# Designing a minibinder for a Clostridium DUF4829 protein

The target is a DUF4829 domain-containing protein from Clostridium, possibly just one domain of it. Its site consists mostly of helices and loops, mixing aromatic, aliphatic and polar residues.

Target sequence: MKSAFRYAPVIFITTTLLRLNTVYDGSFRMNSTNNVVLGYQNKQPVINEANFQQTKAQVEFFKQALDQLGATTPEQVVTLWVKAEETRNGVFHYAVACNELKKKIIEEWGNPQKSFWIIGTSSPWLDRYEIVSKKKLNDLSYEIKIKYFWTTSAGQSEPTENTLVIIKYKDIWCVKEVK

Starting binder, 94 residues: SSAKEERKRLMKKLAPYIKVVLKEQGEILEQILEQLKEEESEEQEEFNEEQKMQIRLLLNMKEAVLIFFEQDAPELAEEVAENKEMIKKIRAML

Computed backbone of the complex, before any changes:
């Protein structure tokens, strides 16, 4: 039987250290085995209330990891931004959003445990997209206009457009603004 | 560029530990998968809808993180691919 204390803290610590280029500080303790994790208590891997709390803690830790990780090219930002619509997975919007936009996403959708950040459940669906224009504002920023083509069971829907303002900050590219 | 080189150096130093973390996280996903199989055989109570949505959220978060790990540490590609495949299997049963 593996120790109940090995699942959450190792991931949280490792992911955090990858992004910050920092030594572990004294307020974030490696010794999380004393805190909250409950181990296996029966022969089957059942998500009971304690295991449900572990899953919520892991979601929160991965969200914090996405605050540290990011895209390394403007092209990856666009790919992941559109992937959110393709997969109905709002986590990809959050993952490539700059910090201020991340705050607005939280304000609009709430914490992930409340809304699960799923984009839509029915028509229309994203069929494809096109980059209409890509304007390099300087070495650290772009404006990229995207045209989205939607489909329904009744056929094509009216295309929509938006413009991503994408910036580079600390070697990471992110969406600062959606116009 | 100094931040980029520090990131690479740190990533190389941490890679062995990240492999262990990915293995342990993979074991959690295997436990979820095994319970989904046991639910199908009626050996356990089914996950309720809130639990299923929480599992989907965890998979979505982890998938995004795995994409960035693959980008930042190509030496982890095998571990990343194994975890992505497990995510796919679990999604198919939810």
């Amino acid at each position: 039987m593996k120790s109940a204390f090995r699942y959450a803290p190792v991931i949280f610590i490792t992911t955090t250290l990858l992004r910050l280029n920092t030594v572990y500080d004294g307020s974030f303790r490696m010794n999380s085995t004393n805190n909250v994790v409950l181990g296996y208590q029966n022969k089957q891997p059942v998500i009971n209330e304690a295991n449900f709390q572990q899953t919520k803690a892991q979601v929160e830790f991965f969200k914090q990891a996405l605050d540290q990780l990011g895209a390394t090219t403007p092209e990856q930002v666009v790919t992941l931004w559109v992937k959110a619509e393709e997969t109905r997975n709002g986590v990809f919007h959050y993952a490539v959003a700059c910090n201020e936009l991340k705050k607005k996403i939280i304000e609009e959708w709430g914490n992930p445990q409340k809304s699960f950040w799923i984009i839509g459940t029915s028509s229309p669906w994203l069929d494809r997209y096109e980059i209409v224009s890509k304007k390099k504002l300087n070495d650290l920023s772009y404006e990229i206009k995207i045209k989205y083509f939607w489909t329904t069971s009744a056929g094509q829907s009216e295309p929509t457009e938006n413009t991503l303002v994408i910036i580079k900050y600390k070697d990471i590219w992110c969406v600062k603004e959606v116009k | 560029s100094s931040a980029k080189e520090e990131r690479k150096r740190l990533m190389k130093k941490l890679a062995p530990y990240i492999k262990v973390v990915l293995k342990e996280q993979g074991e959690i996903l295997e436990q979820i998968l095994e319970q989904l199989k046991e639910e199908e055989s009626e050996e356990q109570e089914e996950f309720n809808e809130e639990q299923k949505m929480q599992i989907r959220l965890l998979l979505n978060m982890k998938e995004a993180v795995l994409i960035f790990f693959e980008q930042d540490a190509p030496e982890l590609a095998e571990e990343v691919a194994e975890n992505k495949e497990m995510i796919k299997k679990i999604r198919a049963m939810l």

Nothing here is measured: all structures and effects on binding are predictions. Each variant is made from, and compared with, the parent sequence, meaning the best design so far. Residues belong to the binder unless labelled as the target's.

## 1. K4R+F68Q

Q: K4 contacts target D171, while F68 in helix 3 rests on a patch including target L66, L69, L80 and A95. Is K4R+F68Q affinity-enhancing, affinity-reducing or affinity-neutral?

A: Predicted to be affinity-reducing. The binder shifts, R4 only grazes target T72, and Q68 keeps just target L69 and L80. An amide probably covers this nonpolar patch less well than a ring.

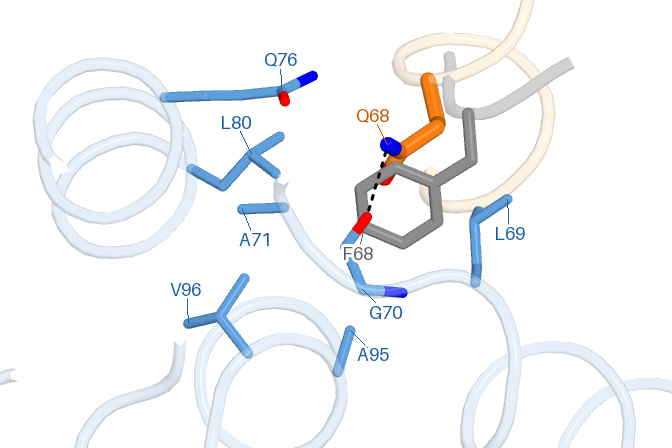
F68Q near target L69, L80 and A95, with the old side chain gray, the new one orange and target residues blue. These views use one predicted model apiece and draw its polar contacts as dashes; a bond that most other predictions lack is treated as absent in the text.

## 2. V21W+Q54S

Q: Loop residue V21 grazes target T14, and Q54 in helix 3 contacts target F52, T55, K56 and F116. Imagine a variant differing only by V21W+Q54S. How would its affinity compare?

A: Lower predicted affinity. W21 gains contacts, including target L17 and F62, but S54 retains only target F52. Serine may be too short to span this region.

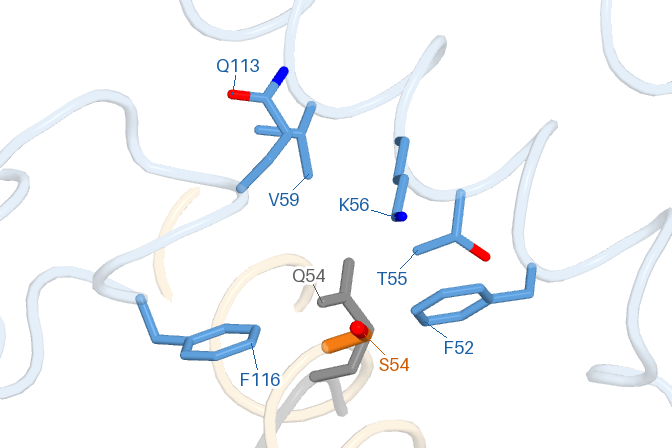
Q54S near target F52, T55, K56 and F116.

## 3. V21I+I67M+D72L

Q: I67 lies against target L80 and F92, while V21 and D72 make only glancing contact. How would binding shift with V21I+I67M+D72L?

A: It is predicted to weaken greatly. No reliable bound arrangement emerges, so contacts cannot identify the cause.

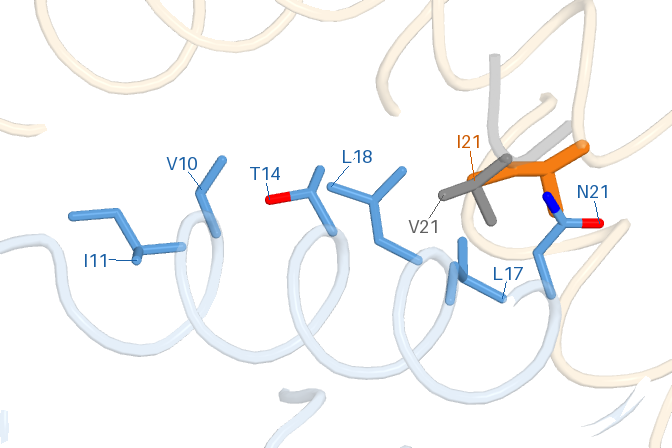
V21I near target T14, L17 and L18.

## 4. E24Q+M61F

Q: E24 has no stable contact, while M61 in helix 3 occupies a pocket formed by target V59, F62, K63, V91, P112 and W117. How would you categorise E24Q+M61F?

A: Affinity-enhancing in the prediction, and this variant becomes the parent sequence. The binder shifts, and F61 keeps those contacts while adding target L66. The rigid ring probably fills the largely nonpolar pocket better, though Q24, which brushes target N21, may contribute.

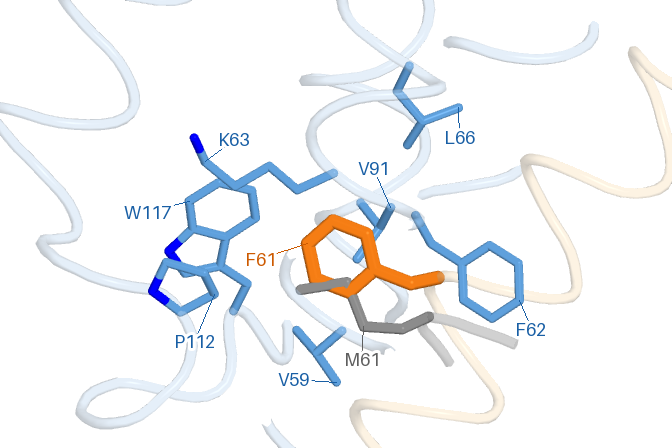
M61F among target V59, F62, L66, V91 and W117.

## 5. E45H+F61Y

Q: F61 now fills that pocket, and E45 has no lasting contact. Picture the parent sequence with E45H+F61Y. How would its affinity compare?

A: Much lower predicted affinity. Y61 hydrogen-bonds to target W117 but loses target P112 as the binder shifts; H45 remains unengaged. The new bond may not repay the cost of fitting and burying a hydroxyl.

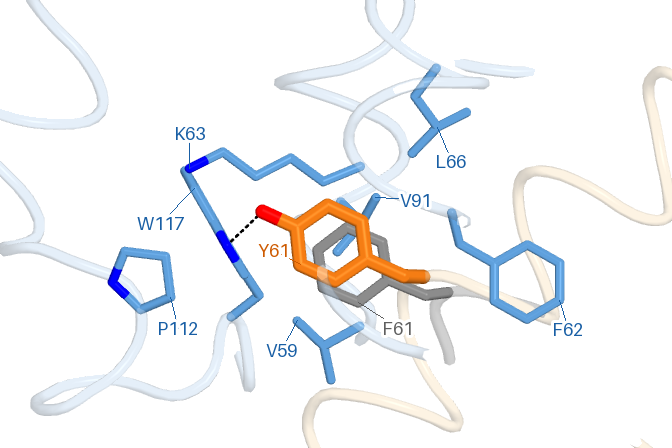
F61Y among target F62, P112 and W117.

## 6. V65I+R91S

Q: V65 contacts target F62, A65 and L66, and R91 skims target N89. How would binding respond to V65I+R91S?

A: It is predicted to stay about the same, so the parent sequence stands. I65 adds target L69, and S91 has no stable contact. Position 65 seems to have room for an extra methyl group.

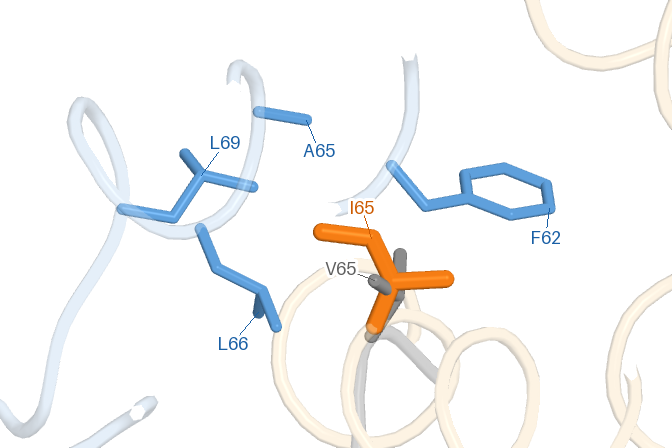
V65I beside target F62, A65, L66 and L69.

## 7. Q25M+F61E

Q: Q25 in helix 2 touches target Q58 and F62, and F61 sits in its pocket. Is Q25M+F61E affinity-enhancing, affinity-reducing or affinity-neutral?

A: Predicted to be strongly affinity-reducing. The binder cannot be placed with confidence. Burying a carboxylate among nonpolar side chains is a plausible cause, although Q25M may share the blame.

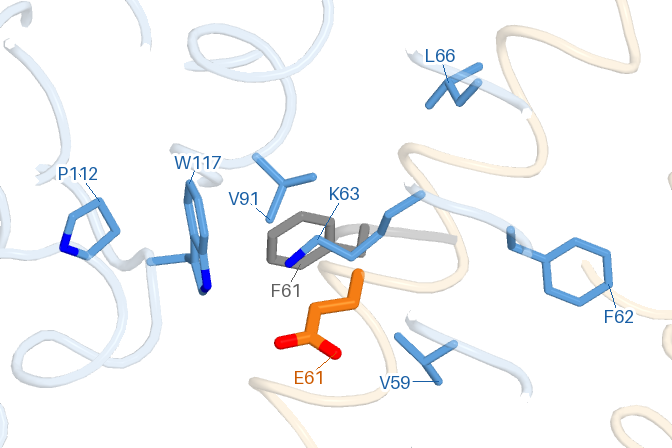
F61E with target V59, F62, L66 and W117.

## 8. Q35M+V65Y

Q: Q35 in helix 2 hydrogen-bonds to the backbone of target I47, and V65 meets target F62, A65 and L66. Imagine adding only Q35M+V65Y. How would affinity compare?

A: Comparable predicted affinity, and neither substitution is kept. In a shifted pose, M35 rests on target V46 and I47, while Y65 trades target L66 for target L69. Gains and losses may cancel.

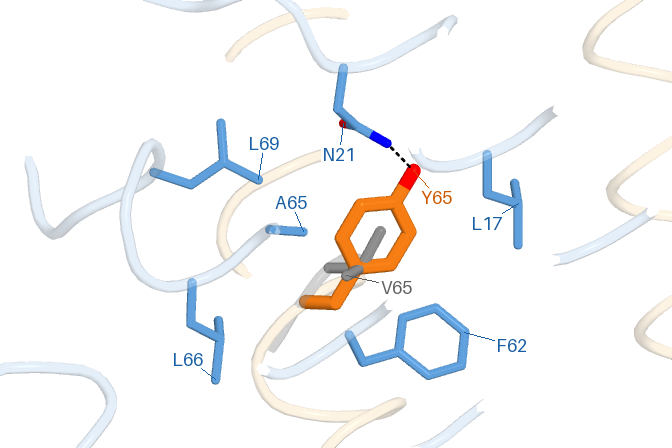
V65Y near target F62, A65 and L69, with the old binder laid onto the new pose.

## 9. V20K+Q51M+L57Q

Q: V20 has no stable contact. In helix 3, Q51 touches target F52, and L57 touches target V59, P112, Q113 and F116. How would binding shift with V20K+Q51M+L57Q?

A: It is predicted to strengthen, and all three enter the parent sequence. The binder shifts, and Q57 lies against target V59, F116 and W117 while hydrogen-bonding to the backbone of target P112, S115 and W117. M51 adds target I47; K20 stays unengaged. Glutamine probably suits this loop because its amide can pair with backbone groups, but its effect is not isolated.

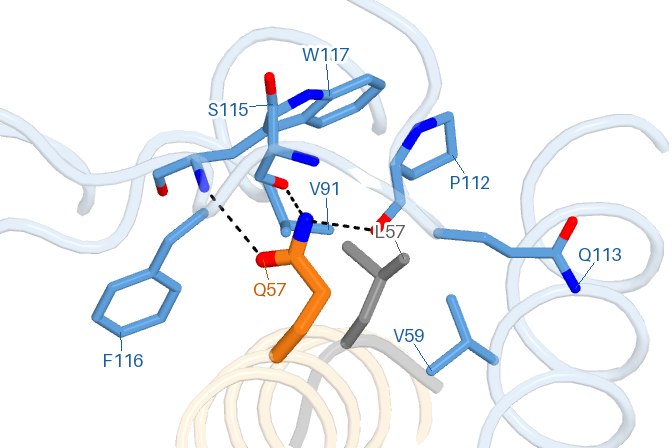
L57Q beside target P112, S115, F116 and W117.

## 10. E43Q+A64L

Q: E43 makes no lasting contact, while A64 in helix 3 sits against target L66, V91 and F92. Which affinity category fits E43Q+A64L?

A: Strongly affinity-reducing, by prediction. L64 adds target L80 and A95, but the binder moves and Q35 loses a backbone hydrogen bond to target V46. With Q43 still unengaged, the likely explanation is that leucine overfills a tight space.

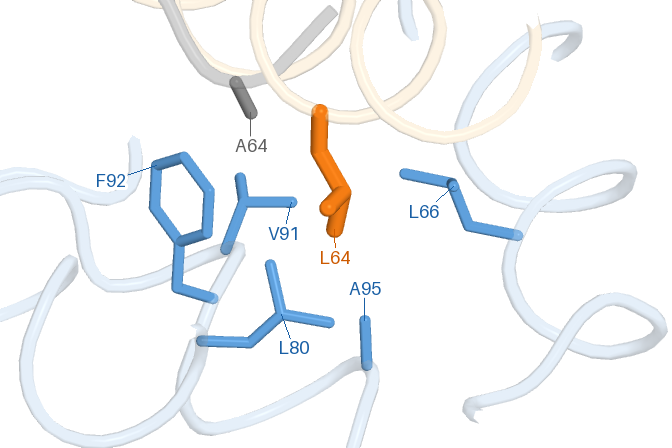
A64L among target L66, L80, V91, F92 and A95.

## 11. K20V+F61M

Q: K20 has no stable partner on the target, and F61 occupies its pocket. Suppose K20V+F61M restores both starting residues. How would affinity compare?

A: Lower predicted affinity. M61 lacks the ring's contact with target V59, and helix 1 rearranges its contacts. V20 is also unengaged, so this supports a preference for phenylalanine at 61.

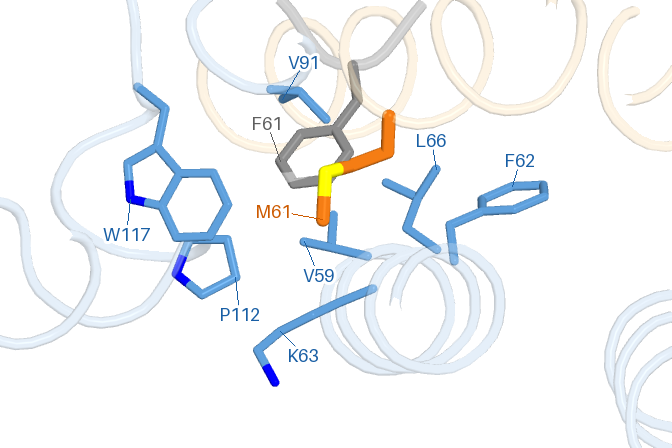
F61M among target V59, F62, L66 and W117.

## 12. L58F+F69I

Q: L58 in helix 3 nestles against target T55, Q58, V59 and F62, and F69 brushes target L69. What would L58F+F69I do to binding?

A: It is expected to weaken. The binder shifts, F58 keeps only target F62, and I69 has no stable contact. The ring may not fit where leucine does.

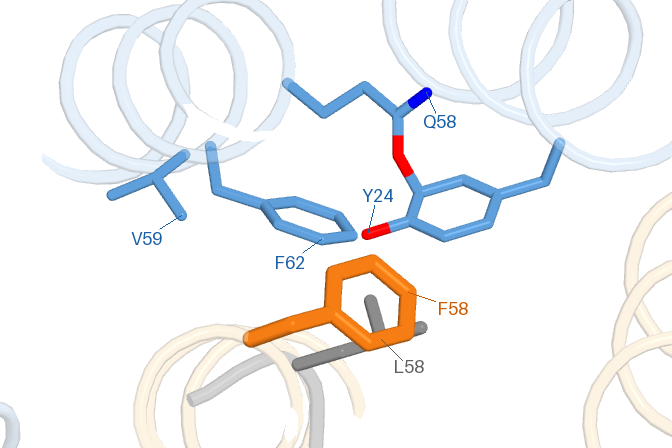
L58F near target Q58, V59 and F62, with the old binder laid onto the new pose.

## 13. A3V+Q31W+L58F

Q: A3 contacts target D171, Q31 skims target N42, Q44 and V46, and L58 sits as before. How would you categorise A3V+Q31W+L58F?

A: Predicted to be affinity-reducing. V3 keeps target D171, W31 finds no steady partner, and F58 again holds only target F62. The repeated loss points to L58F, though it is never tested alone.

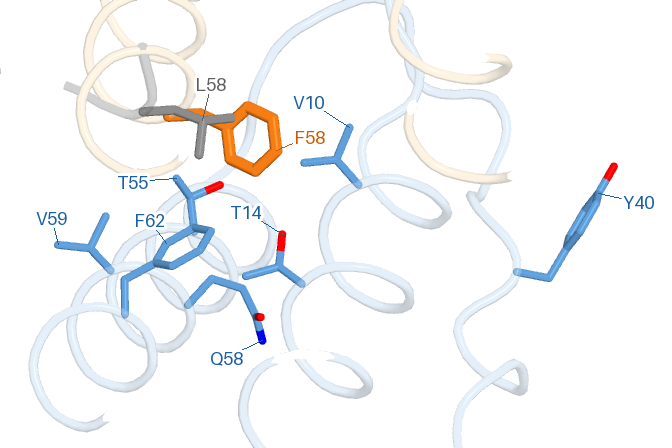
L58F near target T55, Q58, V59 and F62.

## 14. N60D+F68R+F69V

Q: N60 hydrogen-bonds to target N89, F68 covers target L66, L69, G70 and L80, and F69 grazes target L69. Imagine the variant N60D+F68R+F69V. How would its affinity compare?

A: Much lower predicted affinity. There is no dependable pose to inspect. Placing arginine's charge on a leucine-rich patch is a plausible cause, consistent with variant 1, but the other substitutions may matter too.

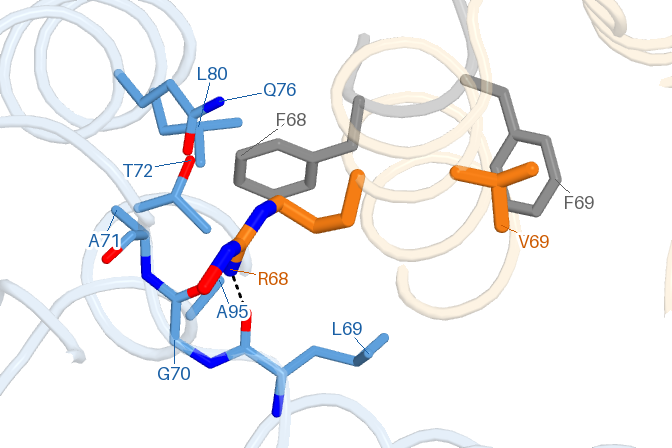
F68R+F69V near target L69, G70, L80 and A95.

## 15. R7Q+V21G

Q: R7 in helix 1 touches target T72 and hydrogen-bonds to the backbone of target G70, while V21 skims target Q58 and F62. How would binding shift with R7Q+V21G?

A: It is predicted to strengthen, giving a new parent sequence. Q7 keeps the hydrogen bond and contacts target L69, L14 gains target A65, and G21 has no stable contact. A shorter side chain at 7 or a more flexible loop may help helix 1 settle.

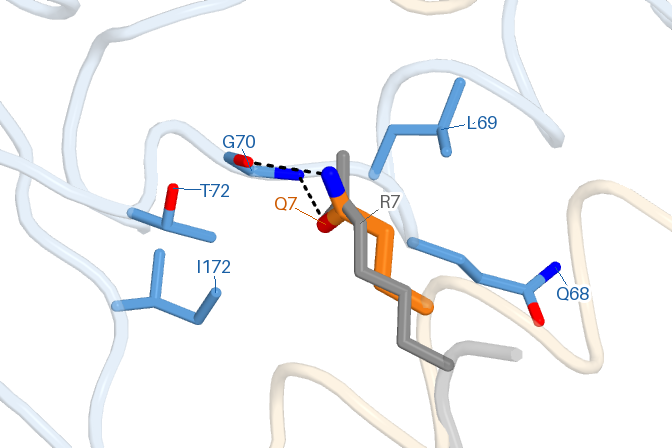
R7Q beside target L69, G70 and T72.

## 16. Q25M+Q35L+D72L

Q: Q25 hydrogen-bonds to target Q58, Q35 to the backbone of target V46 and I47, and D72 brushes target Q76. Which affinity category fits Q25M+Q35L+D72L?

A: Predicted to be strongly affinity-reducing. The binder adopts a different pose, with M25 on target F62, L72 on target G70 and Q76, and L35 disengaged. Losing helix 2's hydrogen bonds together may matter, although variant 8 tolerates methionine at 35. Q25M and D72L each also appear in an earlier large predicted loss, so the cause is unresolved.

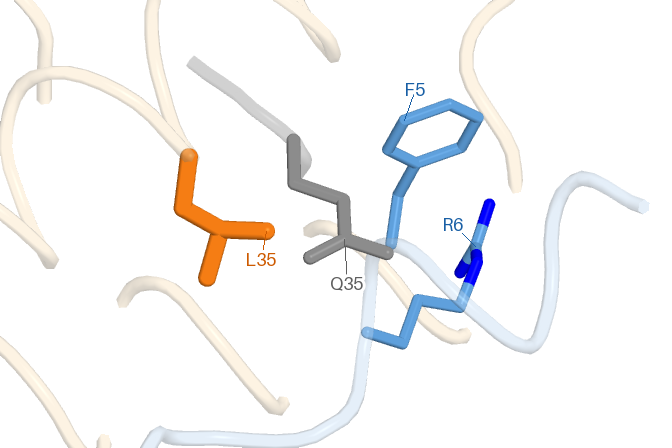
Q35L near target F5 and R6, with the old binder laid onto the new pose.

## 17. L14D+Q25R

Q: L14 in helix 1 lies on target F61, A65 and L69, and Q25 hydrogen-bonds to target Q58. Picture a variant differing only by L14D+Q25R. How would its affinity compare?

A: Lower predicted affinity. In a shifted pose, D14 hydrogen-bonds to target T14 and R25 forms a salt bridge with target D25. These polar pairs apparently do not replace the lost nonpolar packing and Q7's bond to target G70.

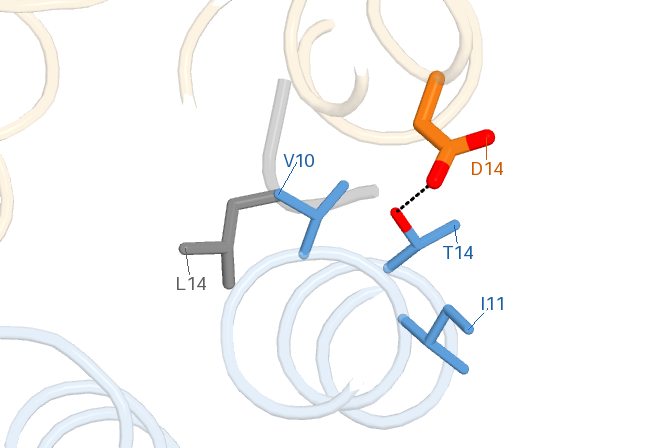
L14D near target V10, I11 and T14, with the old binder laid onto the new pose.

## What this target wants

The best design is variant 15, carrying R7Q+V20K+V21G+E24Q+Q51M+L57Q+M61F. It is predicted to bind far better than the start, with a confidently modelled interface.

Final sequence: SSAKEEQKRLMKKLAPYIKKGLKQQGEILEQILEQLKEEESEEQEEFNEEMKMQIRQLLNFKEAVLIFFEQDAPELAEEVAENKEMIKKIRAML

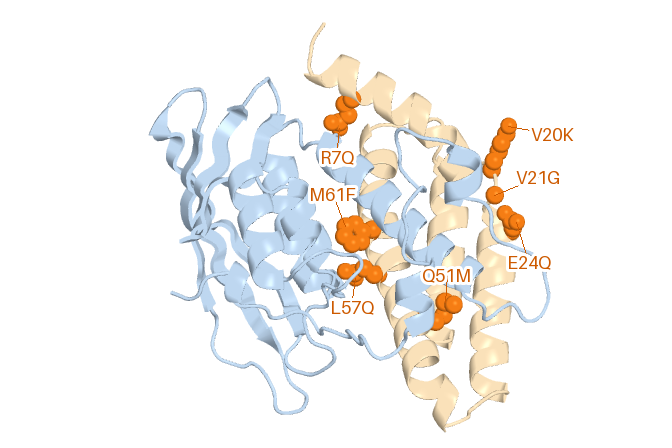
The final complex, with the target pale blue, the binder pale orange and side chains that differ from the start as orange spheres.

Helix 3 carries the interface. Because substitutions come in groups, preferences at single positions are inferences. The predictions favor phenylalanine at 61 in the pocket around target F62 and W117, and at 68 on the leucine-rich patch. They favor leucine at 58, a small residue at 64, and glutamines at 54 and 57 that reach the backbone of the target loop around F116. Position 65 appears to tolerate larger side chains.

On the flanking helices, the predictions favor a nonpolar residue at 14 and hydrogen-bonding glutamines at 7, 25 and, less strictly, 35. They disfavor a hydroxyl or charge at 61, polar residues at 68, a charge at 14, a short side chain at 54, and extra bulk at 58 or 64, even when new contacts appear.